A histidine flanked by lysine and arginine side chains marked the binding site on small ribosomal subunit protein bS20 from Gammaproteobacteria. Beside it, a neighbouring target helix offered a strip of nonpolar residues edged by more positive charge.

The target sequence was: MANTKQAKKRVRQAEKSRQHNASYRSMMRTYIKRVVTAIEAGKATEADTAYQVALPIIDRMATRGFIHKNKAARHKSRLLARIRKLSPAESEASAA

The starting design, a three-helix minibinder of 72 residues, was: SVEMAEDLAEASFQILKKKYEEAGDMTDEEAHALQEKYIAEGNAYLRAQGKEYAPELFEVVFDEKVENLLAQ

Structure prediction before any mutation:
């Protein structure tokens, strides 16, 4: 008898404090992907616009318990840093 | 690098999935620690590629795959 869904259900119960919600995760992924895509295209204004939309989505994910607050903070901080490298003041800065 | 982040998330997810299946029983802390371990390793790999990387995209795609597995 192979492992049943009961074994995976136990792991799922362990993680349920974060609440599963596929539509919220898909929305966050969609907007994060838009930010990253705009960054790779070199479009600082579009990346900033997408980031402004992503911010409340990421915050709501953390508030509703779908992700840990420190994950939310990491996503926001890292995305902002990448956008600042594209911003008008930072486009040529490449300090390794 | 979008494609690289997504591909790495799938590869990392397949490895973690095997670990969960092999364990049978796993505590919250063990499952979370493994999940965070593979996130850290994937981010290190993307950074070592020497290109702009998308740790946020890698993490959210990876986490989505894990949550889909756990919902089954």
């Amino acid at each position: 008898m192979a492992n049943t869904k009961q074994a995976k259900k136990r792991v799922r119960q362990a993680e349920k404090s974060r609440q599963h919600n596929a539509s919220y995760r898909s929305m966050m992924r969609t907007y994060i992907k838009r930010v990253v895509t705009a960054i790779e295209a070199g479009k600082a204004t579009e990346a900033d616009t997408a980031y402004q939309v992503a911010l409340p989505i990421i915050d709501r994910m953390a508030t509703r318990g779908f992700i840990h607050k420190n994950k939310a903070a990491r996503h926001k901080s890292r995305l902002l840093a990448r956008i600042r490298k594209l911003s008008p003041a930072e486009s040529e800065a490449s300090a390794a | 690098s979008v494609e690289m982040a997504e591909d790495l998330a799938e590869a990392s997810f397949q490895i973690l999935k095997k670990k969960y299946e092999e364990a049978g029983d796993m505590t919250d802390e063990e499952a979370h620690a493994l999940q965070e371990k593979y996130i850290a390793e994937g981010n290190a790999y993307l950074r070592a590629q020497g290109k702009e990387y998308a740790p946020e995209l890698f993490e959210v795609v990876f986490d989505e795959k894990v949550e889909n597995l756990l919902a089954q």

All structures and binding changes here were computed predictions, not measurements. Each step edited the best design so far, called the template. At the start, the binder's third helix made most of the contacts, including those to that histidine, the target's His75.

## Step 1: Glu56 and Leu70

Two edits fell in the binder's third helix, Glu56 to Met and Leu70 to Pro. Glu56 had rested against the target's His75, Arg78 and Leu79, while Leu70 had grazed its Val11. The binder bearing both was predicted to underperform the template. Met56 exchanged target Arg78 for Ile32, Pro70 made no lasting contact, and the binder shifted. Losing an acid or putting proline in a helix could each have been responsible.

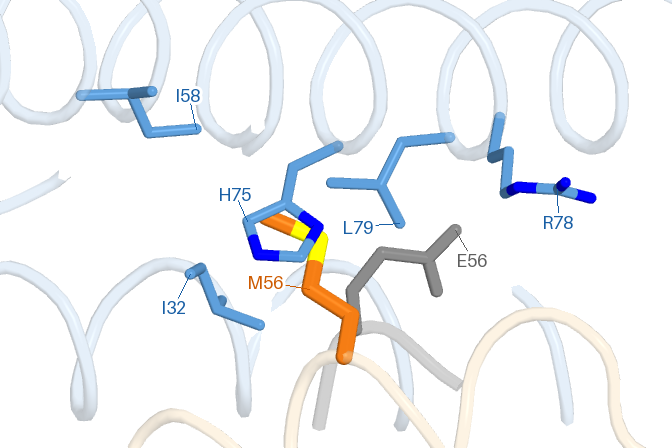
Binder Glu56 to Met, with the old side chain gray, the new one orange, and target residues including Ile32, His75 and Arg78 blue. Only one of the repeated predictions is pictured each time, with dashes for its possible hydrogen bonds; a bond that most other predictions lack is treated as absent in the text.

## Step 2: Gly24

Gly24 to Asp changed a binder loop residue with no stable hold on the target. The prediction read as probably no real difference in affinity. Asp24 also found no partner, which likely left its charge with little to do.

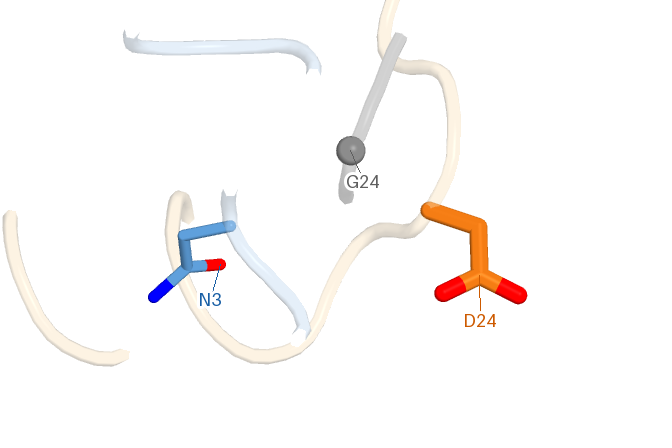
Binder Gly24 to Asp, with target Asn3.

## Step 3: Met26 and Glu56

This step paired Met26 to Ile, in a binder loop free of the target, with Glu56 to Phe, beside the target's His75, Arg78 and Leu79. The model indicated essentially unaltered binding. Ile26 brushed target Ala7, and in a shifted pose Phe56 reached the target's Met28, Ile32, Ile58, Ile67 and His75. The added nonpolar contact may have been offset by losses elsewhere, including the salt bridge from binder Glu36 to target Lys71.

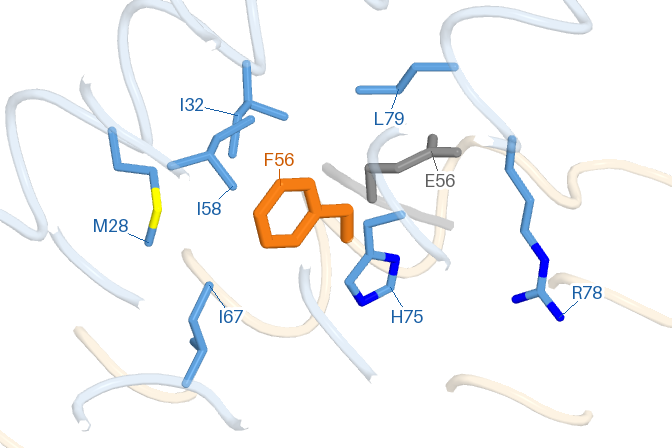
Binder Glu56 to Phe, with target residues including Met28, Ile32, Ile58, Ile67 and His75.

## Step 4: Glu21

Glu21 to Gln removed a charge from the binder's first helix, where it had lightly touched target Asn3. In predicted standing, this edit matched the template. Gln21 lost that touch and the pose moved, suggesting that the contact had contributed little.

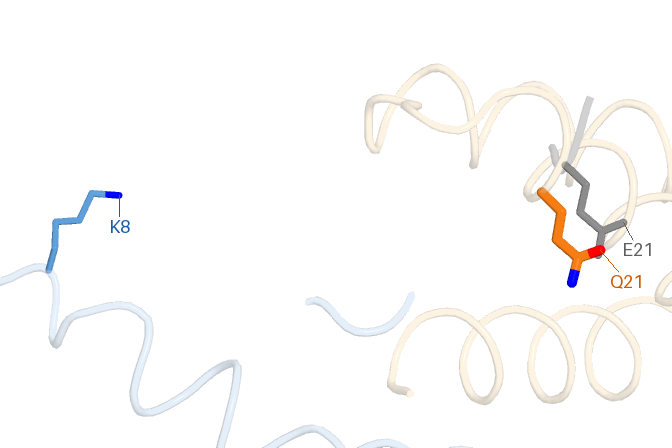
Binder Glu21 to Gln, with target Lys8.

## Step 5: Glu56

Glu56 to Asp shortened the binder acid lying against the target's His75, Arg78 and Leu79. On this target, the edit was a predicted improvement, and it entered the template.

Asp56 kept those neighbours and added a hydrogen bond to His75. As the binder resettled, its Val2, Glu6 and Tyr53 gained packing against the target's Thr37, Lys33 and Glu40, respectively. The charge was unchanged, so a shorter polar side chain probably fitted this spot better.

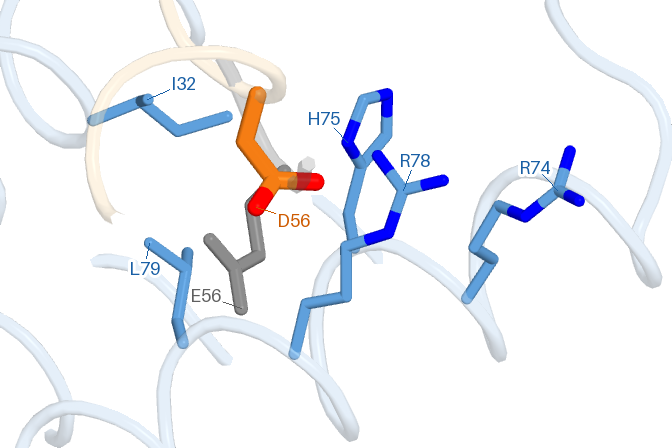
Binder Glu56 to Asp, with target residues including His75, Arg78 and Leu79.

## Step 6: Val61

Val61 to Thr put a hydroxyl on a third-helix binder residue that had leaned on target Arg29. The binder bearing it was predicted to perform like the template. Thr61 still met Arg29, although the pose shifted. Threonine has nearly the shape of valine, which may have been all this contact required.

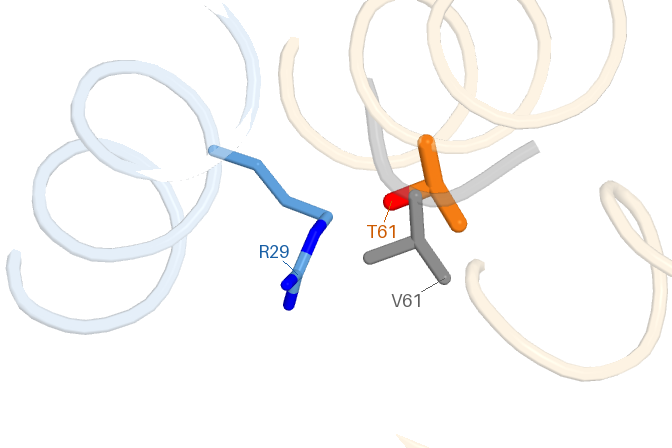
Binder Val61 to Thr, with target Arg29.

## Step 7: Val66

Val66 to Asp altered a residue of the binder's third helix that had no persistent target contact. The prediction read as a large loss in affinity. The model could not place the binder reliably, so no contacts explained the result. Valine may have helped hold the binder's own helices together, a job poorly suited to a charged side chain.

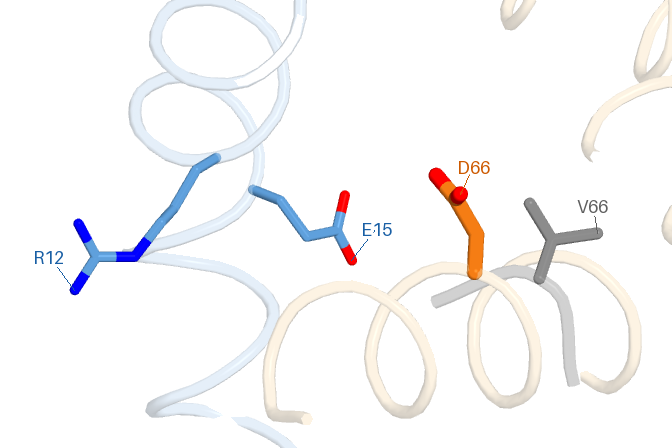
Binder Val66 to Asp, with target Arg12 and Glu15.

## Step 8: Tyr53 and Val60

Tyr53 to Glu and Val60 to Leu both lay in the binder's third helix. Tyr53 had touched the target's Val36, Ile39, Glu40 and Arg82, hydrogen bonding to Glu40, while Val60 had sat against its Met28, Arg29 and Ile32. The model indicated severely impaired binding.

Glu53 lost the hydrogen bond and brought negative charge close to target Glu40. Leu60 kept the same neighbours, but the binder shifted and its first helix lost some packing. Charge repulsion was a plausible cause, though leucine's extra bulk could also have mattered.

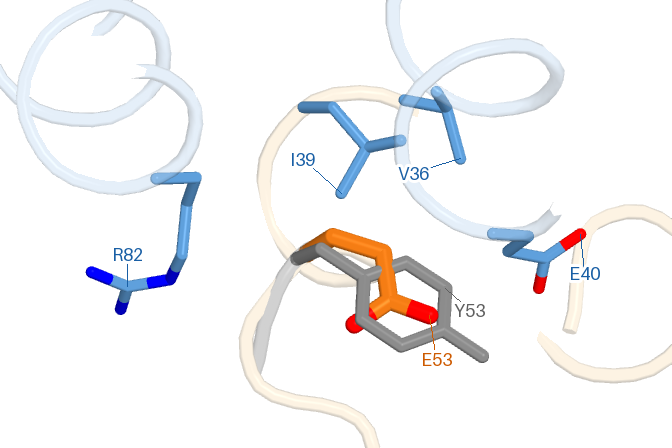
Binder Tyr53 to Glu, with target Val36, Ile39, Glu40 and Arg82.

## Step 9: Asp56

Asp56 to Tyr replaced the binder acid that hydrogen bonded to the target's His75 and touched its Arg78 and Leu79. In predicted standing, this edit fell far below the template. No dependable pose emerged. Losing the compact polar fit probably hurt, but bulk alone was an incomplete explanation, since phenylalanine had been tolerated here alongside another edit in step 3. Tyrosine's hydroxyl may have been hard to accommodate among nonpolar residues.

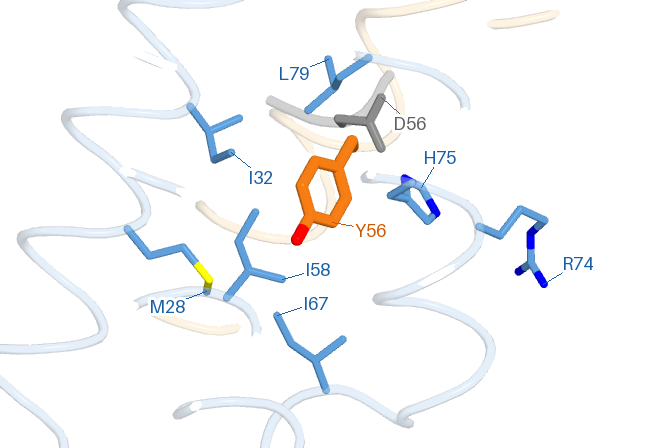
Binder Asp56 to Tyr, with target residues including Met28, Ile32, His75 and Leu79.

## Step 10: Glu64

Glu64 to Arg reversed a charge in the binder's third helix, where the acid had lain against the target's Arg25 and formed a salt bridge with its Arg29. On this target, the edit was a large predicted impairment. The model found no convincing placement, most likely because an attraction had become a repulsion between arginines.

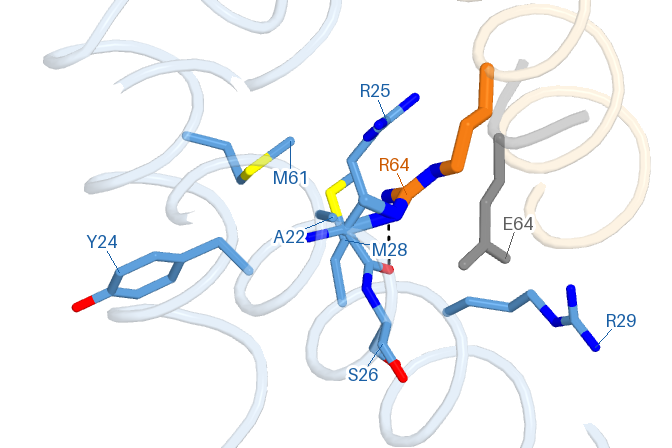
Binder Glu64 to Arg, with target residues including Arg25, Ser26 and Arg29.

## Step 11: Asp28

Asp28 to Val changed a residue in the binder's second helix that had only skimmed target Ala7. The binder bearing it was expected to bind about as well as the template. Val28 made no regular contact and the pose shifted. The original acid apparently added little at this fringe of the interface.

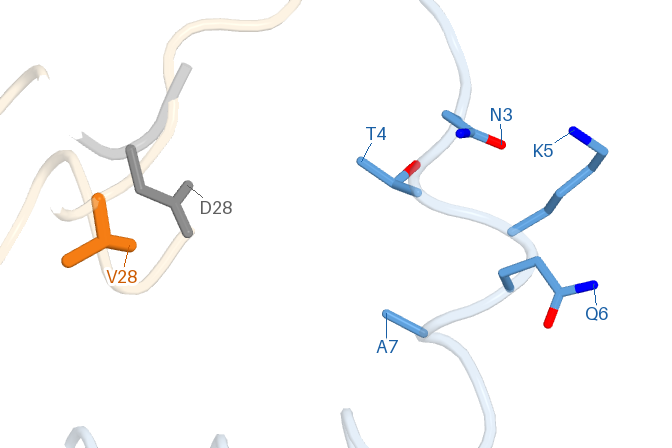
Binder Asp28 to Val, with target Asn3 through Ala7.

## Step 12: Ala54 and Ala71

Ala54 to Leu and Ala71 to His sat toward opposite ends of the binder's third helix. Ala54 had just reached target Val36, and Ala71 had no consistent partner. The prediction read as a gain in affinity, and both edits joined the template.

Leu54 still only grazed Val36, and His71 had no settled contact, although binder Ser1 gained a backbone hydrogen bond to target Glu40. The local contacts did not explain the gain, and neither edit could be credited alone.

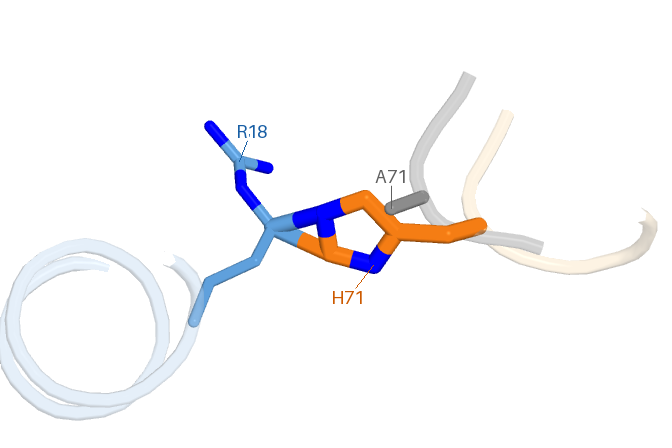
Binder Ala71 to His, with target Arg18.

## Step 13: Glu29

Glu29 to Asp shortened an acid in the binder's second helix that had not engaged the target. The model indicated unaltered binding. Asp29 also stayed unengaged, which probably explained the indifference. Elsewhere, binder Glu59 lost its salt bridge to target Arg74 at no evident cost.

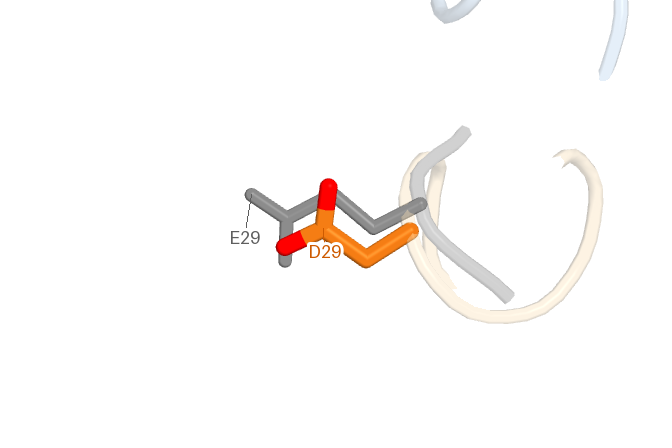
Binder Glu29 to Asp, with the old binder laid onto the new pose and no target residue near enough to draw.

## Step 14: Ser1 and Glu59

Ser1 to Tyr, at the binder's tip, accompanied Glu59 to Asp in its third helix. Ser1 had made a backbone hydrogen bond to target Glu40, while Glu59 had lain on the target's His75 and formed salt bridges with its Arg74 and Arg78. In predicted standing, the pair fell far below the template.

Tyr1 kept the backbone bond and packed against Glu40, but binder Tyr53 lost its hydrogen bond there. Asp59 still touched His75 but paired with neither arginine. Aspartate was probably too short to reach them, though the tyrosine may have shared the blame.

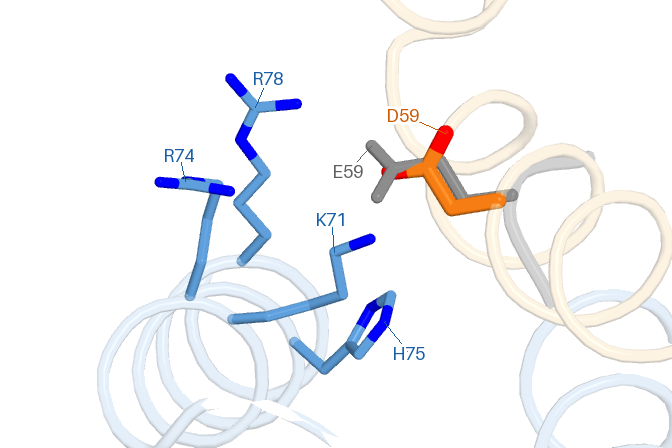
Binder Glu59 to Asp, with target Lys71, Arg74, His75 and Arg78.

## Step 15: Ile39 and Glu59

This step combined Ile39 to Asp, in the binder's second helix, with Glu59 to Trp. Ile39 had brushed target Lys71, and Glu59 had engaged the target's Arg74, His75 and Arg78. On this target, the pair was a large predicted impairment.

Asp39 formed a salt bridge with Lys71, while Trp59 lay against Lys71 and His75 in a shifted pose. The arginine salt bridges vanished, as in step 14, pointing to a role for binder Glu59 that neither step isolated.

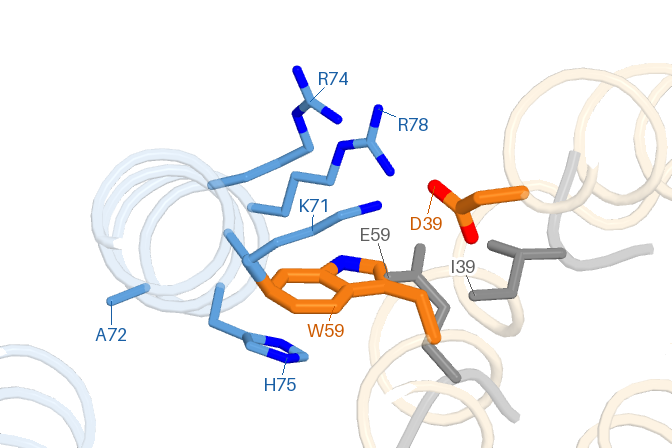
Binder Glu59 to Trp and Ile39 to Asp, with target residues including Lys71, Arg74, His75 and Arg78.

## Step 16: Glu52

Glu52 to Arg reversed a charge early in the binder's third helix, where the acid had formed a salt bridge with target Arg82. The binder bearing it was predicted to underperform the template. Arg52 still lay against Arg82, but now with like charges close together, and their repulsion was the likely cost.

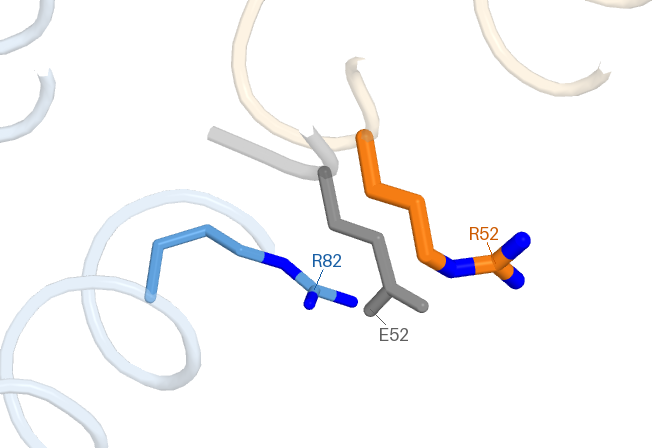
Binder Glu52 to Arg, with target Arg82.

## Step 17: Pro55

Pro55 to Asp replaced a third-helix binder residue that had made only glancing contact with target Arg78. The prediction read as a gain in affinity, and the edit entered the template. Asp55 formed a salt bridge with Arg78, and binder Arg47 no longer sat close to that positive charge. These changes probably outweighed the lost salt bridge between binder Glu52 and target Arg82.

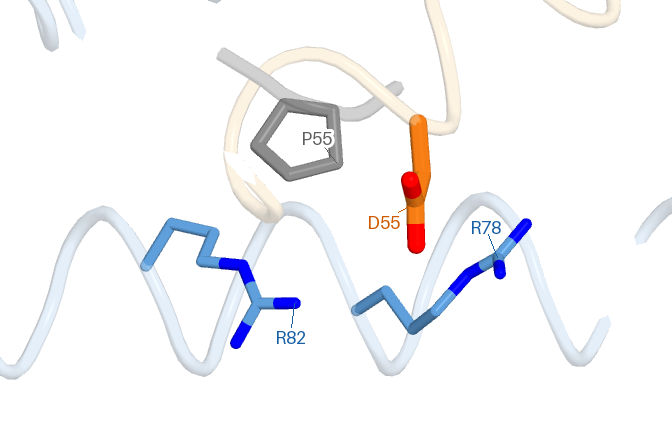
Binder Pro55 to Asp, with target Arg78 and Arg82.

## Step 18: Asp56 and Glu67

Asp56 to Thr and Glu67 to Met removed two acids from the binder's third helix. Asp56 had touched the target's Leu79, hydrogen bonded to its His75 and by now paired with its Arg78, while Glu67 had paired with target Arg25. The model indicated essentially unaltered binding, so the template stayed.

In a shifted pose, Thr56 met the target's Ile32, His75 and Leu79, and Met67 its Glu15, His20 and Arg25. New packing, with a salt bridge from binder Glu59 to target Lys71, may have made up for the lost polar contacts.

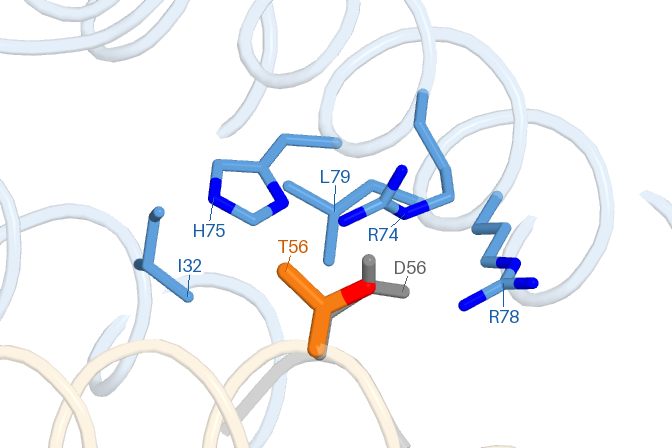
Binder Asp56 to Thr, with target residues including Ile32, His75, Arg78 and Leu79.

## The resulting design

The best design came from step 17 and was predicted to bind far better than the start, with a confidently modelled interface. It carried Glu56 to Asp, Ala54 to Leu, Ala71 to His and Pro55 to Asp.

Its sequence was: SVEMAEDLAEASFQILKKKYEEAGDMTDEEAHALQEKYIAEGNAYLRAQGKEYLDDLFEVVFDEKVENLLHQ

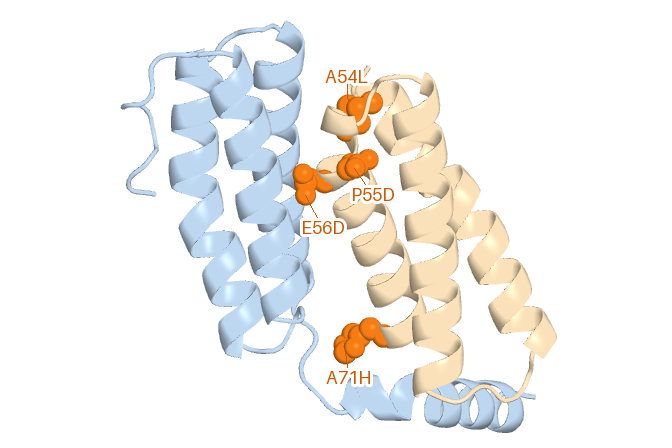
The whole final complex, with the target pale blue, the binder pale orange, and side chains that differ from the start as orange spheres.

## What the target wanted

The predictions favored an acidic third helix facing the target's positive charges. Binder Asp55, Asp56 and Glu59 converged on target Arg78, while binder Glu64 paired with target Arg29, and binder Glu36 and Asp63 with target Lys71. Length seemed to matter too. Binder position 56 suited a short polar side chain beside target His75, with aspartate preferred over glutamate and threonine tolerated in a paired edit. Position 59 appeared to need glutamate's reach, though it was never edited alone.

The favored design also covered the target's nonpolar strip. Binder Val60 lay on the target's Met28 and Ile32, binder Val2 and Leu57 on its Val36, and binder Tyr53 spanned its Val36 and Ile39 while hydrogen bonding to its Glu40.

The predictions argued against arginine at binder positions 52 and 64, tyrosine at 56, and aspartate at 66, even though Val66 made no lasting target contact. Paired edits also cast doubt on an acid at 53 and proline at 70. Most loop and fringe edits changed little, and the clearest predicted gains came from short acids placed beside the target's His75 and Arg78.